The starting design was a 90-residue minibinder modelled against PerR, the peroxide-responsive repressor of Moorella thermoacetica.

Target sequence: MDLEGESILKTIKMAGYKATPQRRALVNLLLAAGKPLTVAEICQVLQREFPDISSDTVYRNLRLLVDLGLAAQIRAGTAYNDCFEILTEHHYHLVCLGCGAITCLPDCPVSDWQPPAEKLGNFQVTGHSFEIHGFCGRCRQRGLNKGGYHDAS

Starting binder: MLIRFRLYLVSESAEEVEALEEALEEIAEKYRKKGFTAIEISKRLSRRGPFYLTILVEKDGDNVSDFVREFRELMAELLRALERRLRRRQ

In silico complex, binder last:
């Protein structure tokens, strides 16, 4: 576990939760992935070390991370499984409502915005995420063109 | 297309959390009328800190630049309302 992983586990402990072996493995997996993963992808990896872990348990642990501001849940409308990632690097996403494809962007449209610290009292900002949900080029070719965005194609 | 922004926050003060919730309610209806589909706070239930919160701002729109302009206006108005409420609690 690197320093980012130990900081995340410290936050979990400070919030009153145990840093169980399953939670350690989950944090390490999400950090190593460097991209959003579905619950199914996470379960598949974690079941190698924890054969009896349920998808329900994985989802509850992911929700804990989201509730604590340590991870983001990326929803792709009504048809697709949600994805999860650690809030350390990737916070700008294009999400296709047709096929669920997620494109991670390096430049956030609000990257130069910060709330004025003097107006926040003792609040600390721990991060942000920015998502654009629309239809990719392939889905637009199938007639799903309302709210489209342009990818590299 | 749907444009969604989340801001993640933490505070040790339940009073600050209440002030933020009140400030959001003060301004939310104005921006819902402008077509924002969500203007919400979610929080982890806890008796004591630290308190972790997410502000969600979401709009169905066709222009990211317009969203950014409106988002900046929304956030400026929210932060002014928050600042007033924090000052009253001193």
């Amino acid at each position: 576990m690197d320093l980012e992983g130990e900081s995340i586990l410290k936050t979990i402990k400070m919030a009153g939760y145990k840093a169980t072996p399953q939670r350690r493995a989950l944090v390490n997996l999400l950090l190593a992935a460097g991209k959003p993963l579905t619950v199914a992808e996470i379960c598949q990896v974690l079941q190698r070390e924890f054969p009896d872990i349920s998808s329900d348990t994985v989802y509850r642990n992911l929700r804990l991370l989201v509730d604590l501001g340590l991870a983001a849940q990326i929803r792709a409308g009504t048809a697709y499984n949600d994805c999860f990632e650690i809030l350390t690097e990737h916070h700008y996403h294009l999400v296709c409502l047709g096929c669920g494809a997620i494109t991670c962007l390096p430049d956030c449209p609000v990257s130069d915005w910060q709330p004025p610290a003097e107006k926040l009292g003792n609040f600390q900002v721990t991060g942000h995420s920015f998502e654009i949900h629309g239809f990719c080029g392939r889905c637009r070719q199938r007639g799903l063109n309302k709210g489209g965005y342009h990818d590299a194609s | 297309m749907l444009i969604r922004f989340r801001l993640y926050l933490v505070s040790e003060s339940a009073e600050e959390v209440e002030a933020l919730e009140e400030a959001l309610e003060e301004i939310a209806e104005k921006y819902r009328k402008k077509g924002f589909t969500a203007i919400e706070i979610s929080k982890r239930l806890s008796r004591r800190g630290p308190f972790y919160l997410t502000i969600l701002v979401e709009k169905d729109g066709d222009n990211v630049s317009d969203f950014v302009r409106e988002f900046r206006e929304l956030m400026a108005e929210l932060l002014r309302a928050l600042e007033r409420r924090l000052r009253r609690r001193q």

The binder's first strand ran alongside the target strand spanning Q124 to H133, joined to it by backbone hydrogen bonds. From that strand, binder R4 and R6 formed salt bridges with target E131. The binder's first helix met target N122 and F123, while its second helix covered a largely hydrophobic surface that included P109, V110, W113 and F130. Elsewhere, binder R44 reached target Y17 and D67.

Every structure and outcome described here was computed by a predictive model, and none was measured in an experiment. Each round made substitutions in the best design so far, called the template, and was judged against it.

Round 1 introduced R4L and E83Q, and predicted affinity stayed about the same. Leucine kept the backbone pairing with target E131 but traded the arginine's salt bridge, and its hydrogen bond to H133, for packing against both residues. Glutamine replaced a salt bridge to target K119 with packing and a hydrogen bond to its backbone. The new contacts may have offset the lost ones. The template was unchanged.

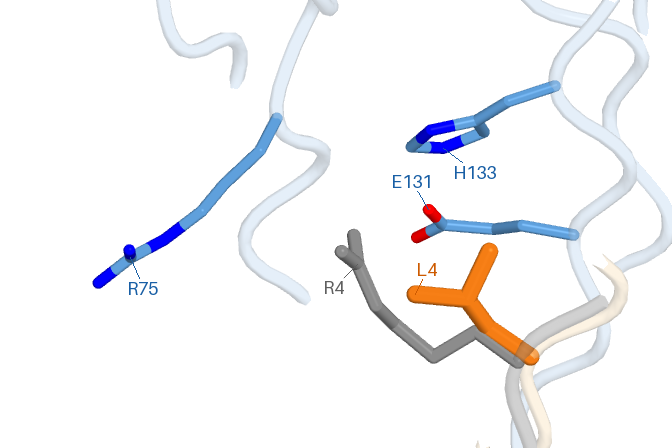
R4L beside target E131 and H133, with the old side chain in gray, the new one in orange and target residues in blue. Dashes in these pictures mark polar contacts in a single prediction; the text counts only contacts that most of the models share.

In round 2, S11N and R44F were predicted to boost binding. The arginine had made a hydrogen bond to target Y17 and a salt bridge with D67; phenylalanine instead packed against both and against L68, suggesting that this patch suits an aromatic ring. Binder S46 and R47 also engaged target A15, and the new asparagine touched target N122 as well as F123. Neither substitution could be credited alone, and both entered the template.

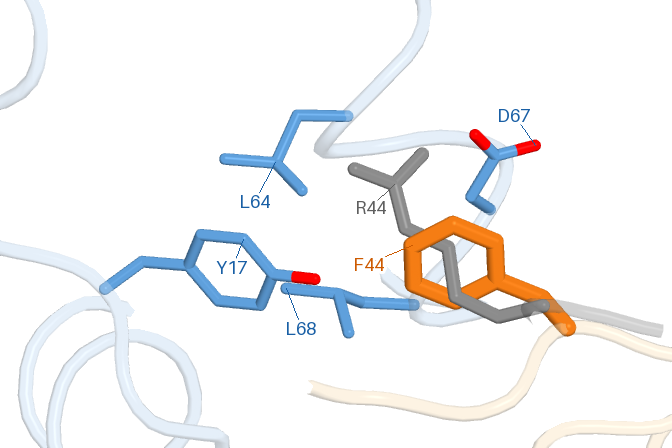
R44F among target Y17, L64, D67 and L68.

Round 3 tried F5Y and L79F, which left the modelled interaction essentially level. Tyrosine kept the old ring's contacts with target V110, H128 and F130 and added W113. On the second helix, the new phenylalanine added target W113 and L120. Touching more of the target brought no clear benefit, and neither change was kept.

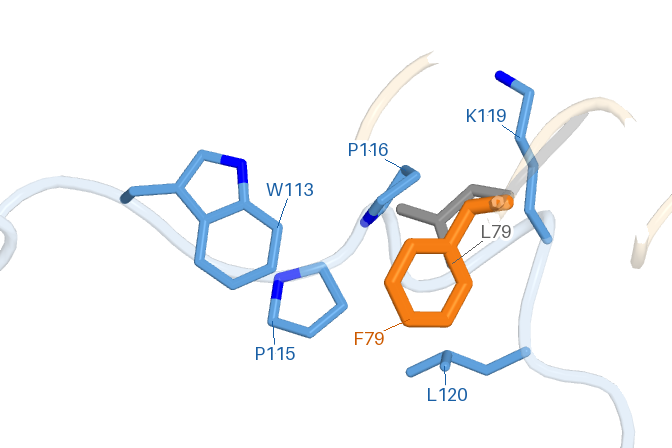
L79F near target W113, P115, K119 and L120.

With L2D, E16Q and F44M in round 4, predicted affinity was lower. Methionine retained target D67 but lost Y17 and L68, perhaps because a flexible chain covers that patch less well than a ring. Aspartate kept the backbone bond to target H133, although nearby binder R4 lost its salt bridge to target E131. Glutamine preserved the glutamate's contacts with target N122 and F123, making it the least obvious culprit.

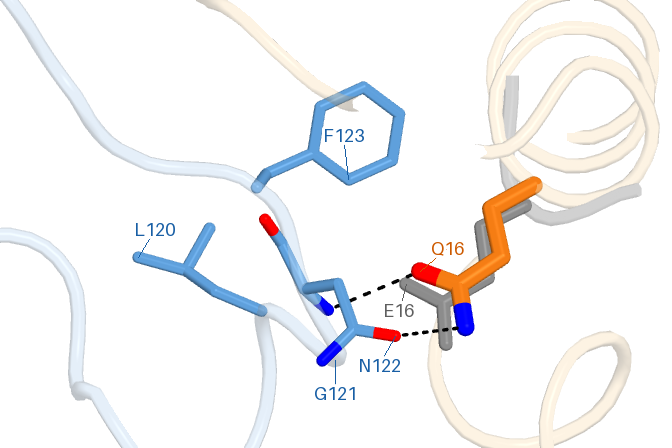
E16Q next to target N122 and F123.

Round 5 paired R47K with L79F, and the calculation showed no real preference. In the binder's loop, lysine maintained the arginine's contacts with target A15, G16 and Y17 and added a backbone hydrogen bond to Y17. Phenylalanine again reached target W113 and L120 without evident reward, so the round 2 template stayed.

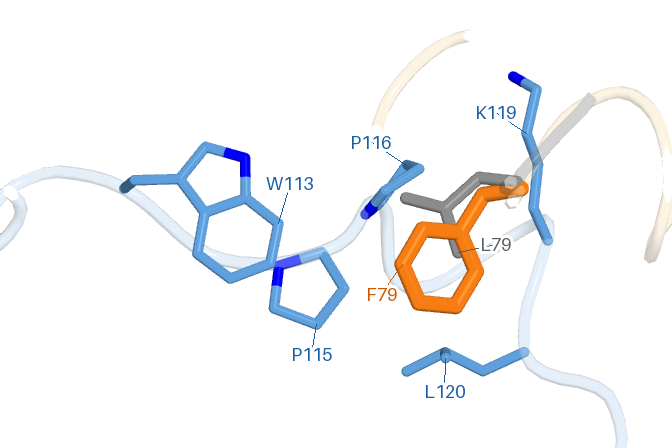
L79F with target W113, P115, P116, K119 and L120.

E12M and R80D, in round 6, were predicted to destabilize the complex. Methionine gave a previously unengaged loop position a contact with target F123, and aspartate formed a salt bridge with target K119, which the arginine had only grazed. Meanwhile, binder Y8 lost its hydrogen bond to target S129, and binder L79 slipped off target P116. These mixed changes did not clearly explain the result.

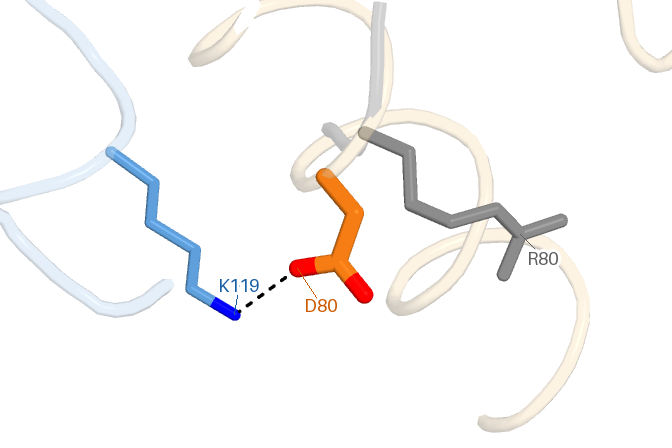
R80D beside target K119.

In round 7, F44K and R48F made the modelled interaction weaker. Like methionine before it, lysine at position 44 touched target D67 but missed Y17 and L68. Phenylalanine at 48 gave up the arginine's hold on target A15 and G16, and binder S46 and R47 lost contact with A15 too. Either the missing ring or the loosened loop could have been responsible.

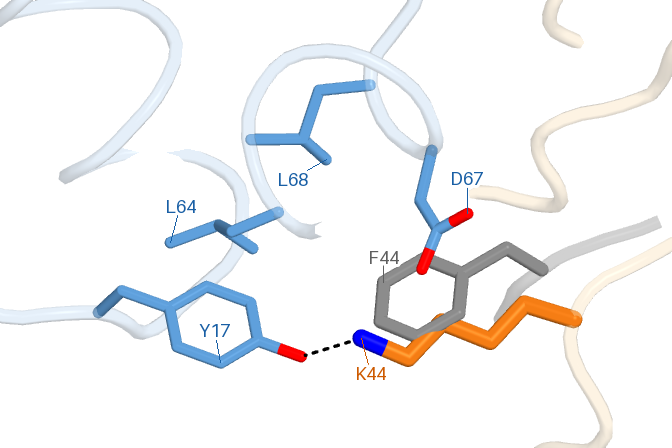
F44K facing target Y17, L64, D67 and L68.

Round 8 combined F5Y, R72K and R80D, and predicted affinity was higher. Tyrosine still rested on target V110, H128 and F130, and lysine preserved the salt bridge with target D112 and the packing against W113. The clearest addition was the aspartate's salt bridge to target K119, where two positive side chains had been neighbors. Yet R80D and F5Y had each appeared earlier without a gain, so the benefit may have depended on the combination. All three joined the template.

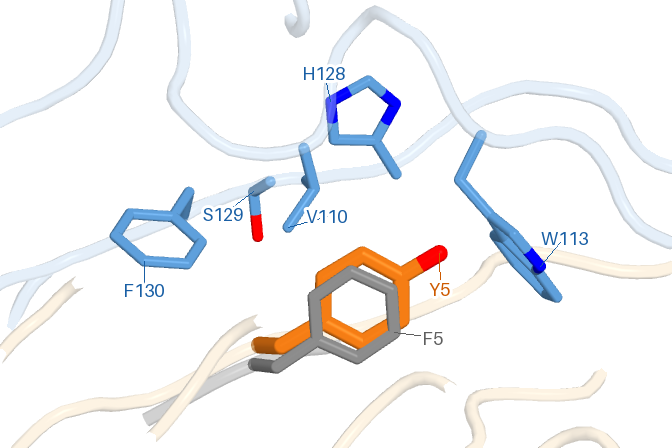
F5Y against target V110, W113, H128 and F130.

Round 9 brought L2I, V17A and R47H, which were strongly disfavored by the calculation. Isoleucine kept the backbone bond to target H133, and histidine kept the loop's contacts with target A15, G16 and Y17. Shrinking binder V17 to alanine nearly removed its contact with target F123. That may have loosened the packing around the first helix, though the contacts hardly accounted for so large a drop.

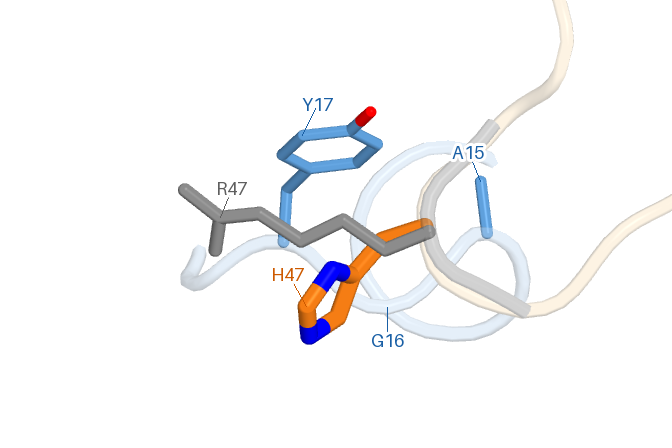
R47H alongside target A15, G16 and Y17.

Y8L, L45Q and R48I were predicted to diminish binding in round 10. Leucine preserved the backbone pairing with target T126 and G127 but lacked the tyrosine's contact with H128. Isoleucine still lay against target A15 and G16, though without the backbone bond to A15, possibly because a branched residue suits this loop poorly. Position 45 only brushed the target in either form.

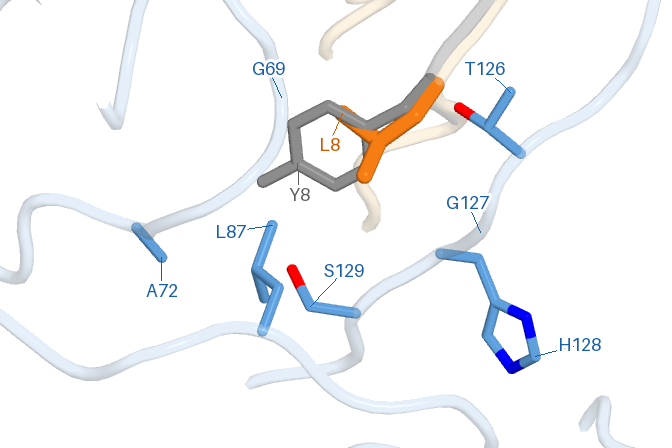
Y8L near target G69, L87, G127 and H128.

After M1S, Y5W and L20V in round 11, predicted affinity was much lower. Serine lost the methionine's packing against target I132. Tryptophan kept the tyrosine's partners and added target W113, while valine still reached target F123. The lost hydrophobic contact was one plausible cause, but crowding by the larger ring or a less stable first helix could also have contributed.

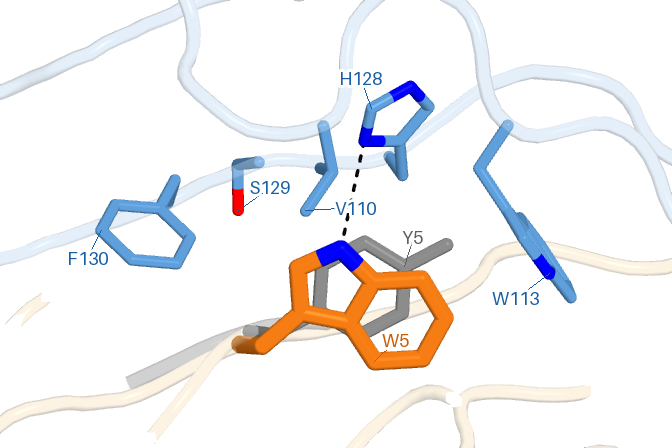
Y5W among target V110, W113, H128 and F130.

Round 12 tested R6Q, R47K and L86I, and the modelled interaction got weaker. Glutamine gained a hydrogen bond to target S129 but forfeited the arginine's salt bridge with E131. Lysine reproduced the existing loop contacts, and position 86 remained at the fringe of the interface. The missing charge pair was therefore the likeliest explanation.

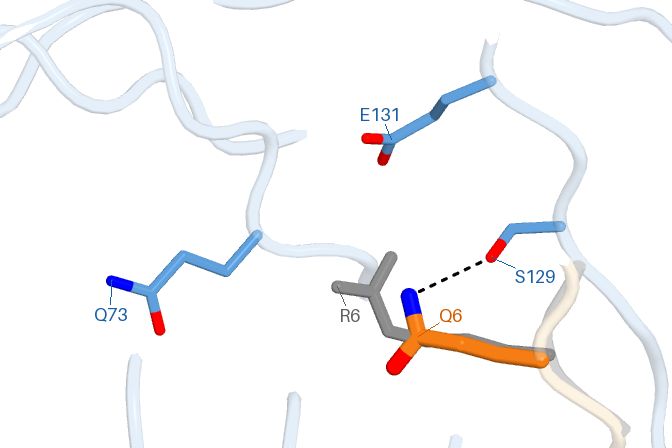
R6Q beside target Q73, S129 and E131.

The calculation disfavored round 13's S46Q, K72R and E83P. Glutamine made its own hydrogen bond to the backbone of target A15, but binder R47 and R48 both lost theirs. Arginine at 72 lacked the salt bridge to target D112, although it had formed one in earlier designs. Proline lost contact with target K119 and, having no backbone NH to donate, may also have disturbed the second helix.

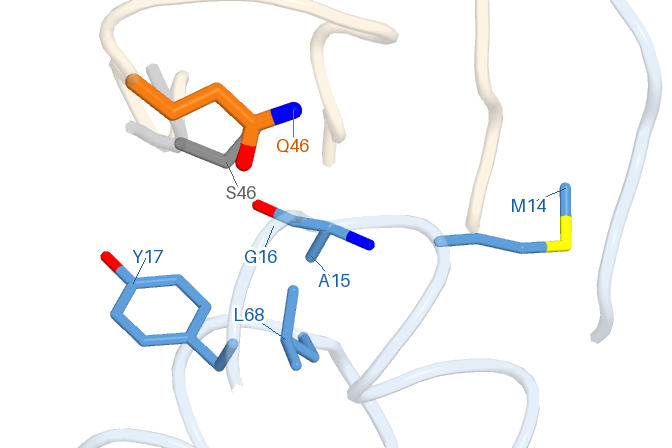
S46Q near target M14, A15, G16 and Y17.

In round 14, A28G, S46D and R47K were predicted to destabilize the complex substantially. Aspartate left target A15 for a hydrogen bond with Y17, and binder positions 47 and 48 both lost their backbone bonds to A15. Since lysine at 47 had kept that bond before, aspartate seemed the likelier source of the disruption. Glycine made no lasting target contact but could have weakened the first helix.

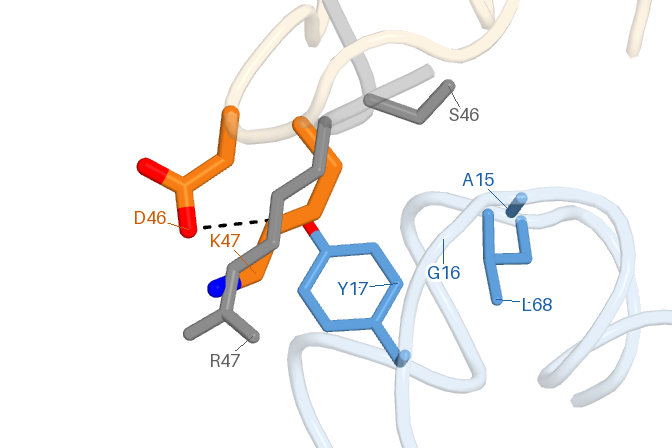
R47K and S46D with target A15, G16, Y17 and L68.

R6G, V17F and F71M made the modelled interaction far weaker in round 15. Glycine retained the backbone bond to target S129 but removed the salt bridge to E131. Phenylalanine, despite its size, scarcely reached target F123, against which valine had packed. Methionine held target W113 but lost V110, and neighboring binder K72 lost its salt bridge to target D112. With losses in several regions, no single cause stood out.

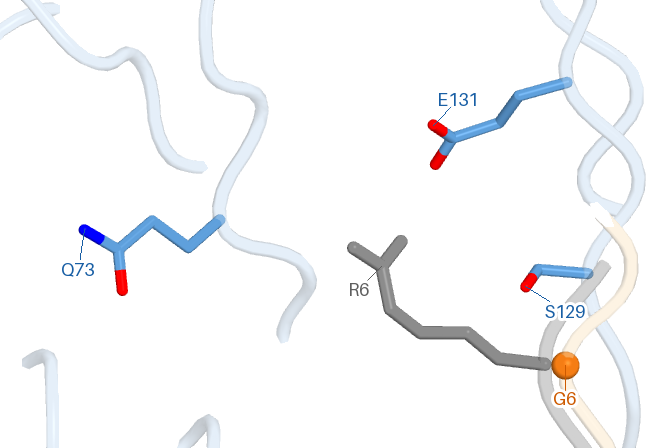
R6G opposite target Q73, S129 and E131.

Round 16 made the substitutions R47K and Y52H, and predicted affinity fell. Lysine preserved the loop's contacts. On the third strand, histidine lost the tyrosine's packing against target A15, gaining contact with D67 and a hydrogen bond to the backbone of L68. Because R47K had been tolerated in round 5, the smaller, more polar ring was the more probable cause.

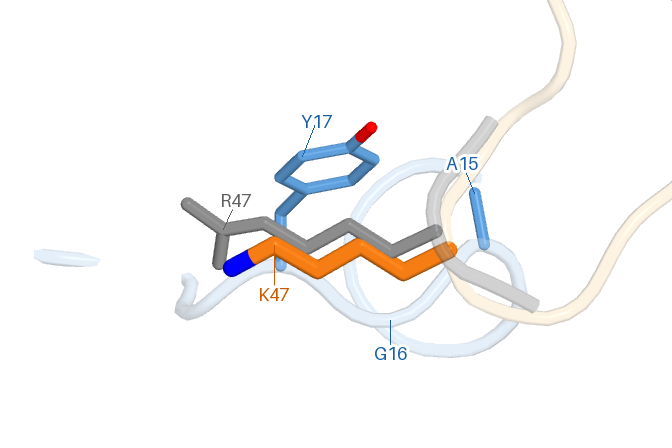
R47K next to target A15, G16 and Y17.

In round 17, L7Q, Y52F and D60A made little difference to predicted binding. Phenylalanine kept target A15 and L68 and added T11, suggesting that the tyrosine's hydroxyl was dispensable. Glutamine turned a marginal position into one that touched target P115 and hydrogen-bonded to the backbone of G127. Position 60 stayed out of the interface, and none of the changes was adopted.

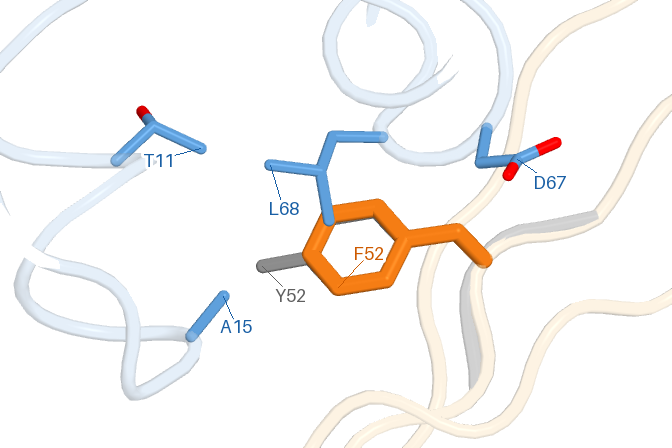
Y52F among target T11, A15, D67 and L68.

Round 18 introduced R48K, G61V and L86I, which were predicted to diminish binding. Lysine matched the arginine's contacts with target A15 and G16, valine made no stable contact, and isoleucine remained peripheral. Binder Y5 lost its packing against target F130, but the contacts offered no clear explanation. Replacing glycine with valine might have strained the binder's own backbone.

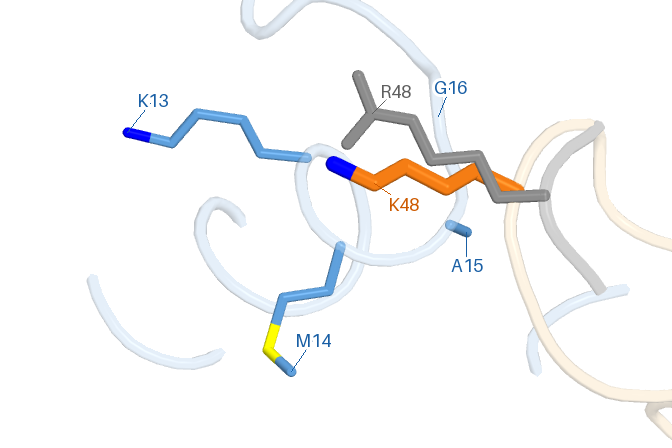
R48K beside target K13, M14, A15 and G16.

The best design overall was the round 8 template, carrying F5Y, S11N, R44F, R72K and R80D. Its predicted affinity was much higher than that of the starting design, and its interface was modelled with confidence.

Final binder: MLIRYRLYLVNESAEEVEALEEALEEIAEKYRKKGFTAIEISKFLSRRGPFYLTILVEKDGDNVSDFVREFKELMAELLDALERRLRRRQ

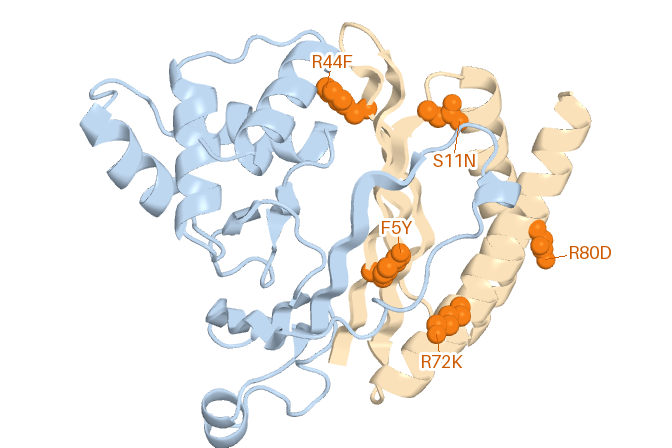
The whole final complex, with the target in pale blue, the binder in pale orange and side chains that differ from the start as orange spheres.

Taken together, the predictions favored a binder that paired its first strand with target Q124 to H133 and surrounded that pairing with hydrophobic packing. Because substitutions always came in groups, the preferences at single positions are inferences. Along the strand, they pointed to methionine at binder position 1 for target I132, arginine at 6 for E131, tyrosine or phenylalanine at 5 for V110, H128 and F130, and tyrosine at 8 for H128. Target F123 was enclosed by the medium-sized aliphatic side chains of binder L9, V17, L20, L53 and L82, while binder F71, M75 and L79 covered target W113. Complementary charges bordered this surface, with binder K72 meeting target D112 and binder D80 meeting target K119.

At the patch around target A15, Y17 and L68, the calculation favored phenylalanine at binder position 44, tyrosine or phenylalanine at 52, and a small serine at 46 that left loop residues 47 and 48 able to bond with the target's backbone. It disfavored designs that put a flexible chain at 44, pulled that loop off target A15, removed the charge at 6, made residue 17 much smaller or larger, or introduced glycine or proline into the binder's helices. Extra contacts, such as those from phenylalanine at 79, were not enough in themselves to raise predicted affinity.